The target was a TfoX N-terminal domain-containing protein from Micrococcales, possibly a single domain of it.

Target sequence: MAYDEVLAHRIREILADEPDLTERAMFGGLGFMLSGHMAAAAGSGGDVMVRVDPADAAEHHASGLVEPMIMRGKEMAGWMEAPADAVATDEALAQVVGWGVAYVRTLPPKVKKPKAR

Starting antibody Fv, with heavy (H:) and light (L:) chains each numbered sequentially: VH: DVQLQESGPSLVKPSQTLSLTCSVTGDSITLGDWSWIRKFPGNRLEYMGYVSYSGSTAYNPSLKSRISITRDTSKNQYYLDLNSVTTEDTATYYCANLRKAYWGQGTLVTVSA VL: DIVLTQSPATLSVTPGNSVSLSCRASQSVINILHWYQQKSHESPRLLIKYASSLESGIPSRFSGSGSGTDFTLSINSVETEDFGMYFCQQVSNANKTFGGGTKLEIK

Folding the sequences together gives this model.
Amino acid sequence: MAYDEVLAHRIREILADEPDLTERAMFGGLGFMLSGHMAAAAGSGGDVMVRVDPADAAEHHASGLVEPMIMRGKEMAGWMEAPADAVATDEALAQVVGWGVAYVRTLPPKVKKPKAR
Amino acid sequence: DVQLQESGPSLVKPSQTLSLTCSVTGDSITLGDWSWIRKFPGNRLEYMGYVSYSGSTAYNPSLKSRISITRDTSKNQYYLDLNSVTTEDTATYYCANLRKAYWGQGTLVTVSA
Amino acid sequence: DIVLTQSPATLSVTPGNSVSLSCRASQSVINILHWYQQKSHESPRLLIKYASSLESGIPSRFSGSGSGTDFTLSINSVETEDFGMYFCQQVSNANKTFGGGTKLEIK
Repeated sequence: MAYDEVLAHRIREILADEPDLTERAMFGGLGFMLSGHMAAAAGSGGDVMVRVDPADAAEHHASGLVEPMIMRGKEMAGWMEAPADAVATDEALAQVVGWGVAYVRTLPPKVKKPKAR
Repeated sequence: DVQLQESGPSLVKPSQTLSLTCSVTGDSITLGDWSWIRKFPGNRLEYMGYVSYSGSTAYNPSLKSRISITRDTSKNQYYLDLNSVTTEDTATYYCANLRKAYWGQGTLVTVSA
Repeated sequence: DIVLTQSPATLSVTPGNSVSLSCRASQSVINILHWYQQKSHESPRLLIKYASSLESGIPSRFSGSGSGTDFTLSINSVETEDFGMYFCQQVSNANKTFGGGTKLEIK
């Protein structure tokens, strides 16, 4: 599995008291889900992907902690990435993850449906 | 390889507008933020402002009434206009992408009667 | 505005000795502070990102520490090529201010 285990532990500590936290392994990372929405993900290189309110993206970018995610030259609205060195401190990581928590909490919860086995 | 190159006049008269061009090769100016910084005689650096990946701008409040940063994505260039210059605006002007640590070579602009 | 105050303004050192340069912010910038070296007639050169992360290609005798408002650049065993200007820059908001600089010169 290709995600930073220490980073994932740090994010779990930040999210320890969040209701309905689940984790989803994904290609190149570990997603942290709140009420069915991905708030943040731990990447394999120690980077953090975070889901933010698109209306706040410019302000968050101006903070110096995150860059917009670009796919094939196009910005993915509401998705930002913090490089590993930006989130090396617990204070910086908590701020970045906190943006994802704050946004996801504005969304209606998804219906929980455990994967059939 | 990303390269940034400043161009424009080296001498500007007081009260005129200082206009500079940054030509960018090797990357698109629609990706990342693109800044202007100047170095005064006496080696003090001043951040002037940027044009963002989305085309929005932000400026140093001390320059806000006089500065304009614009871009032309079809030419992959961005621009500095500084109005109403005085001799205190004499400096070496740099264009830069701070996140990627790319800087132009700098261009000295002298403001003199 | 976030004001960065660097001290001392000038630091004289004999090569082989170690030095520390201070940068203090007027309000917290968390770890979003970078260090640059600028030699005469050159563009600024990034040394340290995010207070303590060494930029690729920079000698390991450079290191950074601090968070919040108080930051330090350390140079262990200064070499003759290290003389020049050193600047801190905060990038925690849109007005990405620089400190006033420290000149490192031979004693």

All structures and statements about binding here came from computation, and none from experiment.

Design 1 introduced L:S53Q in CDR-L2 and ranked lower than the starting Fv, which served as the parent. The mutation exchanged a short hydroxyl side chain for a longer, more flexible amide. Neither the parent nor the mutant could be placed reliably on the target, so there were no contacts to explain the drop. L:Ser53 was kept.

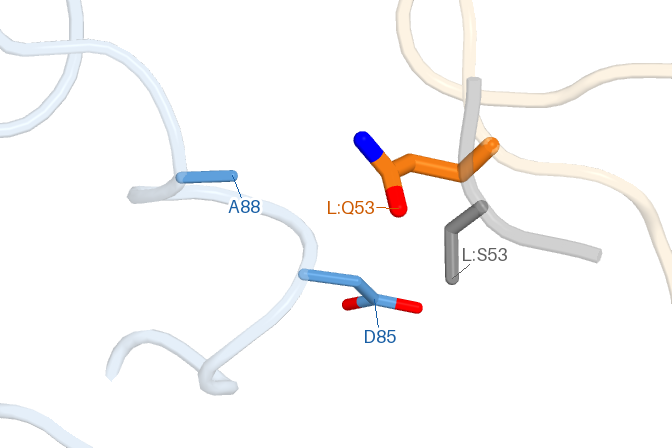
The L:S53Q site, with the old side chain in gray, the new one in orange, and target Asp85 and Ala88 in blue. These views use one predicted model apiece and draw its polar contacts as dashes; some don't hold up in repeat predictions, and the text doesn't count them.

Design 2, H:Y53G in CDR-H2, was computed to be unfavorable. Glycine removed the whole aromatic side chain and gave the backbone more freedom. The binding geometry remained uncertain, so the result could not be traced to either change, and the tyrosine stayed.

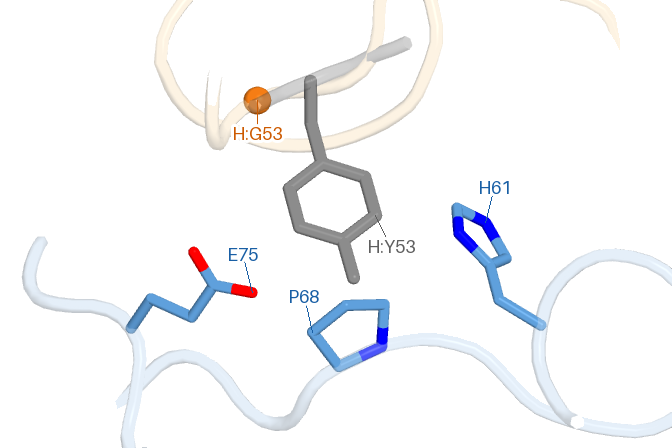
H:Y53G, shown with target His61, Pro68 and Glu75.

Design 3 carried H:R99N in CDR-H3 and was inferior to the parent by the score. A long, positively charged side chain became a short neutral one. Without a dependable model of either complex, it was unclear whether reach or charge mattered. The mutation was dropped.

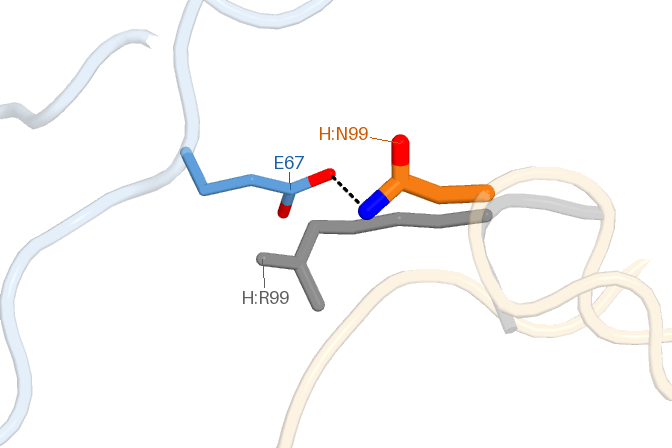
H:R99N and target Glu67.

In design 4, the CDR-L1 mutation L:N31V was predicted to diminish binding. It replaced an amide that could donate and accept hydrogen bonds with a branched hydrocarbon of similar size. The Fv still had no settled orientation on the target, and the starting sequence remained the parent.

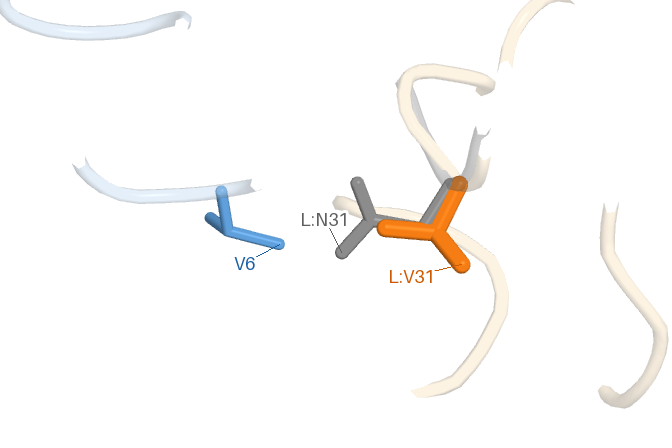
L:N31V with target Val6, the earlier binder superimposed on the new pose.

Design 5, with L:Y50W in CDR-L2, ranked lower. Tryptophan preserved the aromatic character but enlarged the ring system and gave up the phenolic hydroxyl. The docking was too uncertain, before and after, to show which difference counted. L:Tyr50 was retained.

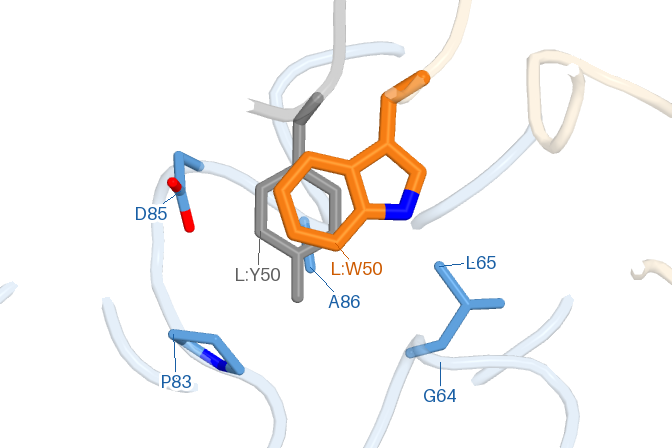
L:Y50W among target Gly64, Leu65, Pro83, Asp85 and Ala86.

Design 6 placed L:A94L in CDR-L3, a change computed to be unfavorable. The added hydrophobic bulk did not produce a well-defined complex, which left no structural account of the result. The parent was unchanged.

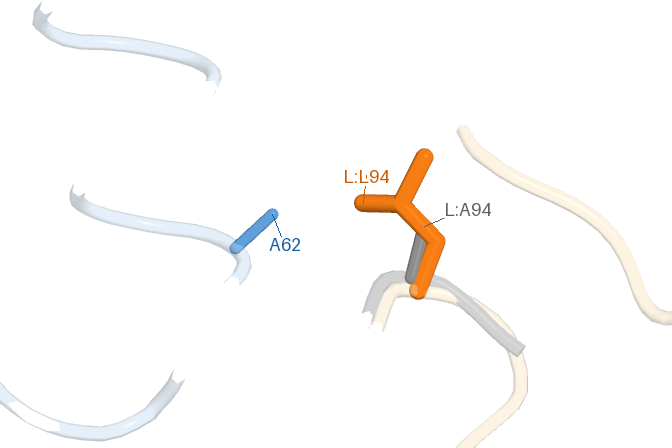
L:A94L, shown with target Ala62.

Design 7 made the mutation L:N31H in CDR-L1 and ranked far higher than the parent. Where the asparagine version had no trustworthy placement, this Fv took up a defined position on the target. L:His31 hydrogen-bonded to the backbone of target Asp85 and Ala86, in a short helical stretch, and rested against target Ala86 and Thr89.

An imidazole offers polar nitrogens on a flat, rigid ring, so it can satisfy exposed backbone groups while covering small neighboring side chains. That combination probably explained why it suited this spot: asparagine had polar groups but less reach and surface, and valine had no side-chain hydrogen bonding at all. L:N31H was carried forward, and design 7 became the parent.

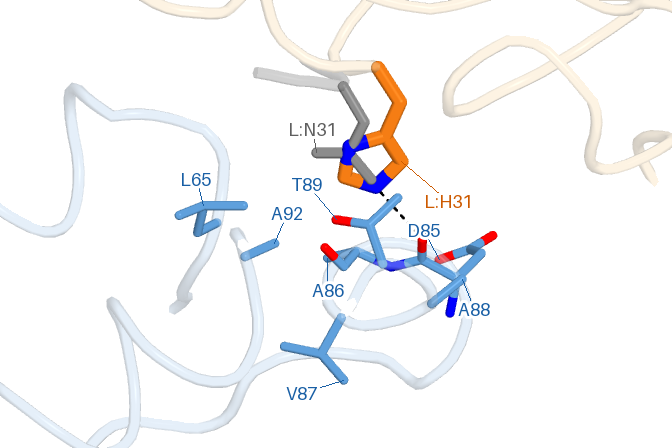
L:N31H with target Leu65, the stretch from Asp85 to Thr89, and Ala92.

Design 8, L:I30S in CDR-L1, ranked about level with the parent. L:Ile30 had leaned on target Glu91, whereas the serine made no persistent contact. Next door, L:His31 lost its hydrogen bond to the backbone of target Asp85 and its packing against target Ala86. These losses were not reflected in the outcome, which suggested some tolerance in this part of the loop. With nothing gained, the isoleucine was kept.

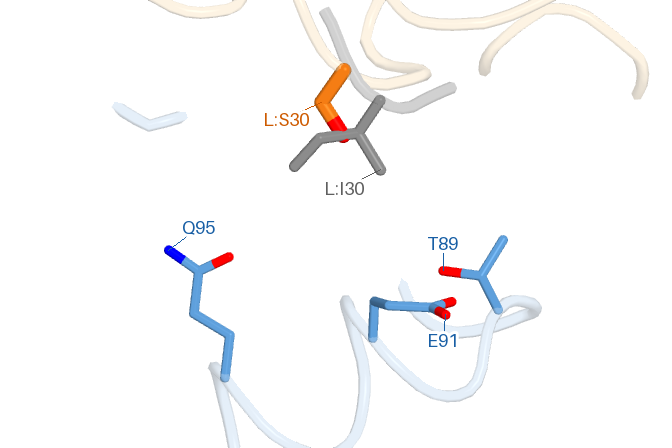
L:I30S, shown with target Thr89, Glu91 and Gln95.

In design 9, L:Y50E in CDR-L2 was predicted to diminish binding sharply. In the parent, L:Tyr50 hydrogen-bonded to the backbone of target Gly64 and lay against target Asp85 and Ala86, bridging a loop and a helical segment. With glutamate, the complex was no longer reliably defined. The likely costs were the loss of the ring and its hydroxyl, and the arrival of a negative charge near target Asp85. Tryptophan had also ranked lower here, though in the starting background, so aromatic character alone might not have been enough. The mutation was discarded.

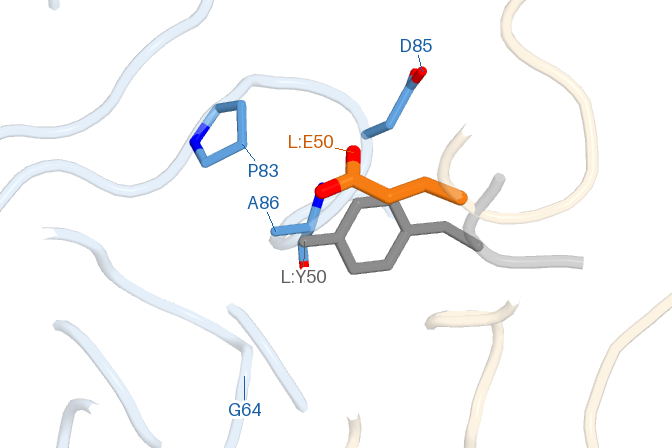
L:Y50E with target Gly64, Pro83, Asp85 and Ala86.

Design 10 carried H:L31W in CDR-H1 and was far inferior by the score. H:Leu31 had made an aliphatic contact with Ile70 in a target loop. The tryptophan version had no dependable docking geometry. A plausible reading was that the rigid indole was too large for a spot that accommodated leucine, although no clash could be established from so uncertain a model. Leucine stayed.

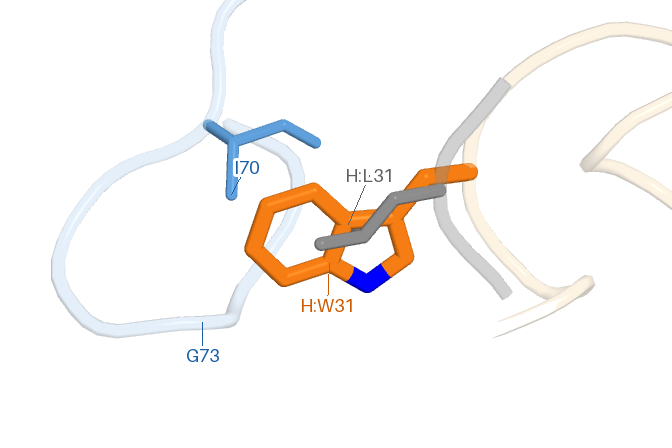
H:L31W, shown with target Ile70 and Gly73.

Design 11, the charge reversal L:K96E in CDR-L3, was computed to be strongly unfavorable. L:Lys96 had only grazed target Ala62, yet the mutant lost its defined placement altogether. So faint a contact did not explain the size of the effect. One possibility was electrostatic: target Ala62 lay near the end of a helix, where free backbone carbonyls tend to suit an ammonium group better than a carboxylate. The lysine was retained.

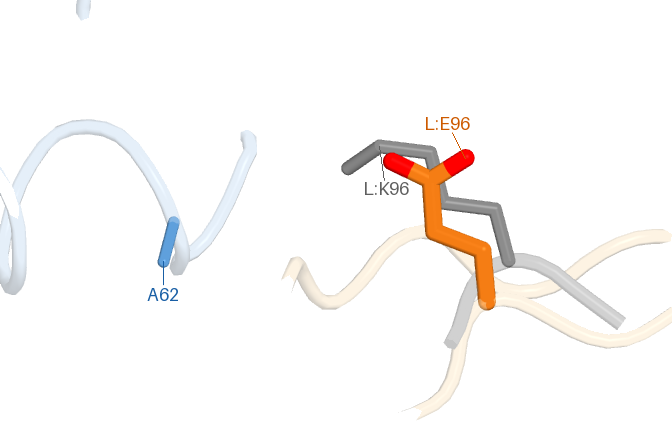
L:K96E and target Ala62.

With L:N93R, also in CDR-L3, design 12 ranked far lower. L:Asn93 had made only marginal contact with target Ala62, and the arginine version could not be positioned with any certainty. The long, charged side chain may have crowded the interface or altered the loop, but the contacts gave no clear cause. Design 7 continued as the parent.

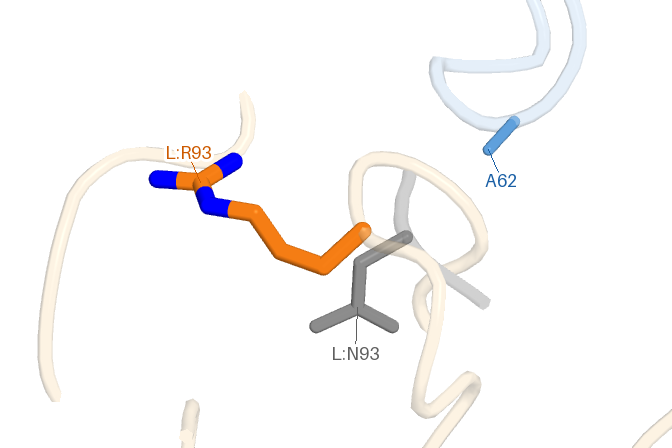
The L:N93R site with target Ala62.

Design 13 introduced L:V91G in CDR-L3 and was predicted to boost binding. The position itself changed little at the interface, since valine and glycine both just brushed target Ala62, Ser63 and Gly64. The gains appeared elsewhere. H:Arg99 formed a hydrogen bond to the backbone of target His61 and settled against target Gly64, while L:Lys96 formed a hydrogen bond to the backbone of target Ala62.

Removing the branched side chain presumably made room, or loosened the loop, so that these basic residues could reach the end of the target helix. Design 13, with L:N31H/L:V91G, became the parent.

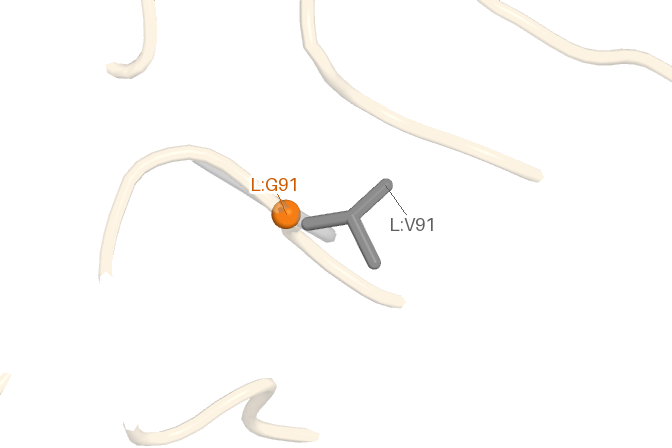
The L:V91G site, with no target residue near enough to be drawn.

Design 14 added L:S28H in CDR-L1 and was superior to the parent by the score. L:Ser28 had made no lasting contact with the target. The histidine both hydrogen-bonded to and lay against Glu91, on a target helix. Its greater length apparently closed a gap that serine could not span, and an imidazole NH is a natural partner for a carboxylate. The mutation was kept alongside the earlier two, making design 14 the parent.

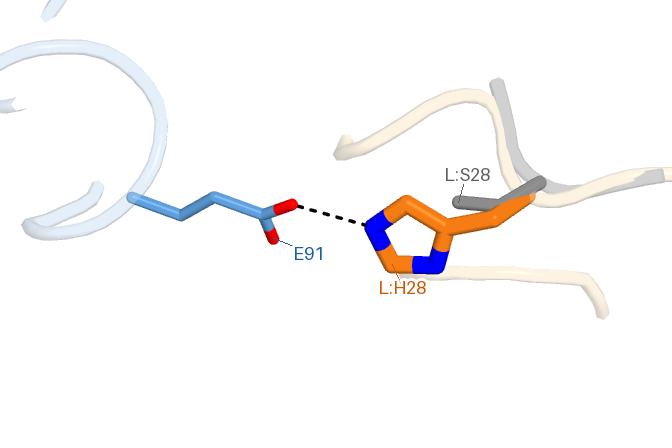
L:S28H, shown with target Glu91.

Design 15, H:D33Y in CDR-H1, ranked lower. H:Asp33 had both touched and hydrogen-bonded to target His61, and tyrosine preserved only the packing. H:Tyr53 also lost its contact with that histidine, and H:Arg99 lost both its hydrogen bond to the target His61 backbone and its contact with target Gly64.

New backbone-to-backbone hydrogen bonds joined L:Gly91 to target Gly64 and L:Asn93 to target Ala62, but evidently did not compensate. The pattern suggested that the bulky ring shifted the fit toward the light chain at the expense of the heavy-chain network around target His61. The aspartate was kept.

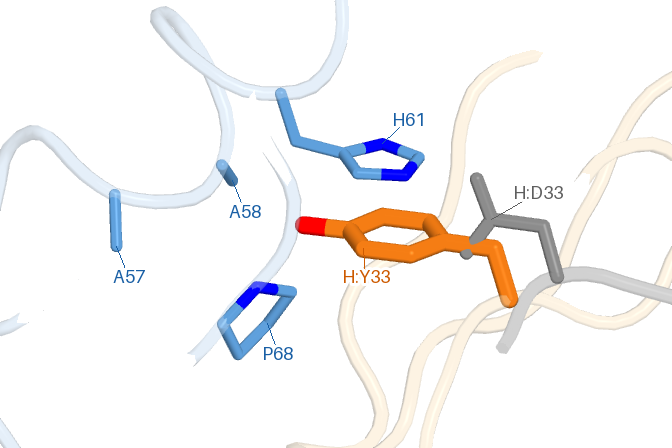
H:D33Y among target Ala57, Ala58, His61 and Pro68.

In design 16, L:H31L in CDR-L1 was computed to be highly unfavorable. Leucine still sat against target Ala86, but the hydrogen bonds to the backbone of target Asp85 and Ala86 were gone, as was the contact with target Thr89. Nearby, L:Ile32 gained a contact with target Gly64, while L:Tyr50 lost its hydrogen bond to that residue's backbone. Together with the asparagine and valine results, this implied that the position needed hydrogen bonding and ring shape together. The mutation was not adopted.

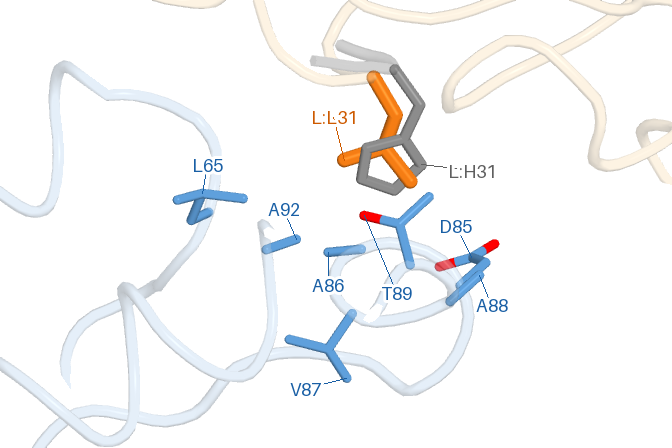
L:H31L with target Leu65, residues Asp85 through Thr89, and Ala92.

The best design overall was design 14, carrying L:S28H/L:N31H/L:V91G on an unchanged heavy chain. It ranked far higher than the starting Fv, and its interface was predicted with confidence.

Final Fv sequence: VH: DVQLQESGPSLVKPSQTLSLTCSVTGDSITLGDWSWIRKFPGNRLEYMGYVSYSGSTAYNPSLKSRISITRDTSKNQYYLDLNSVTTEDTATYYCANLRKAYWGQGTLVTVSA VL: DIVLTQSPATLSVTPGNSVSLSCRASQHVIHILHWYQQKSHESPRLLIKYASSLESGIPSRFSGSGSGTDFTLSINSVETEDFGMYFCQQGSNANKTFGGGTKLEIK

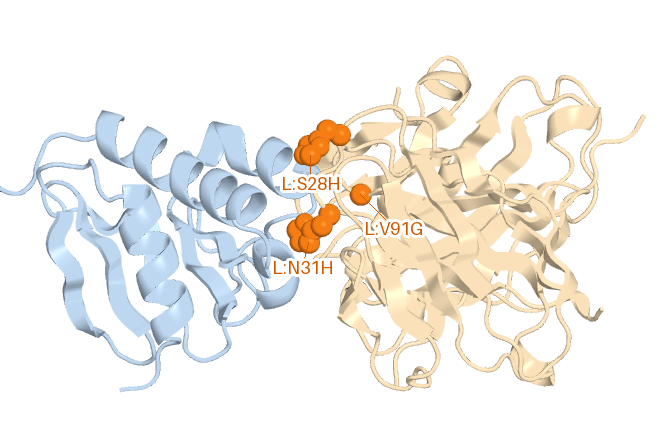
The whole final complex, with the target in pale blue, the binder in pale orange, and the side chains that differ from the start as orange spheres.

Taken together, the predictions favored a binder that engaged two neighboring target regions, largely through hydrogen bonds to backbone and to acidic side chains. Along target Asp85 to Ala92, the key residue was histidine at L:31, which bonded to the backbone while packing against it. Another histidine at L:28 reached target Glu91. L:Lys49 formed a salt bridge with target Asp85, though it was never varied, and the small L:Ser53 hydrogen-bonded to the same aspartate. L:Ile30 touched target Glu91 and Ala92, but serine had done about as well there.

Tyrosine at L:50 linked that region to the other, the helix end and loop running from target His61 to Glu75. Here the modelled interface favored a short hydrogen-bonding aspartate at H:33 facing target His61, and an aromatic ring at H:53 against target His61, Pro68 and Glu75. A moderately sized aliphatic residue at H:31 met target Ile70, as L:Ile32 met target Leu65. Long basic side chains completed the site: H:Arg99 bonded to the backbone of target His61 and Val66 and formed a salt bridge with target Glu67, and L:Lys96 bonded to the backbone of target Ala62. Glycine at L:91 appeared to help both reach their partners.

The predictions disfavored purely hydrophobic replacements at L:31, glutamate at L:50 or L:96, and the bulkier residues tried at H:31, H:33 and L:93. On weaker evidence, from designs without a defined complex, they also disfavored shortening H:Tyr53 or H:Arg99 and enlarging L:Tyr50, L:Ser53 or L:Ala94. Added size was computed to help only where the new side chain also made a hydrogen bond to the target.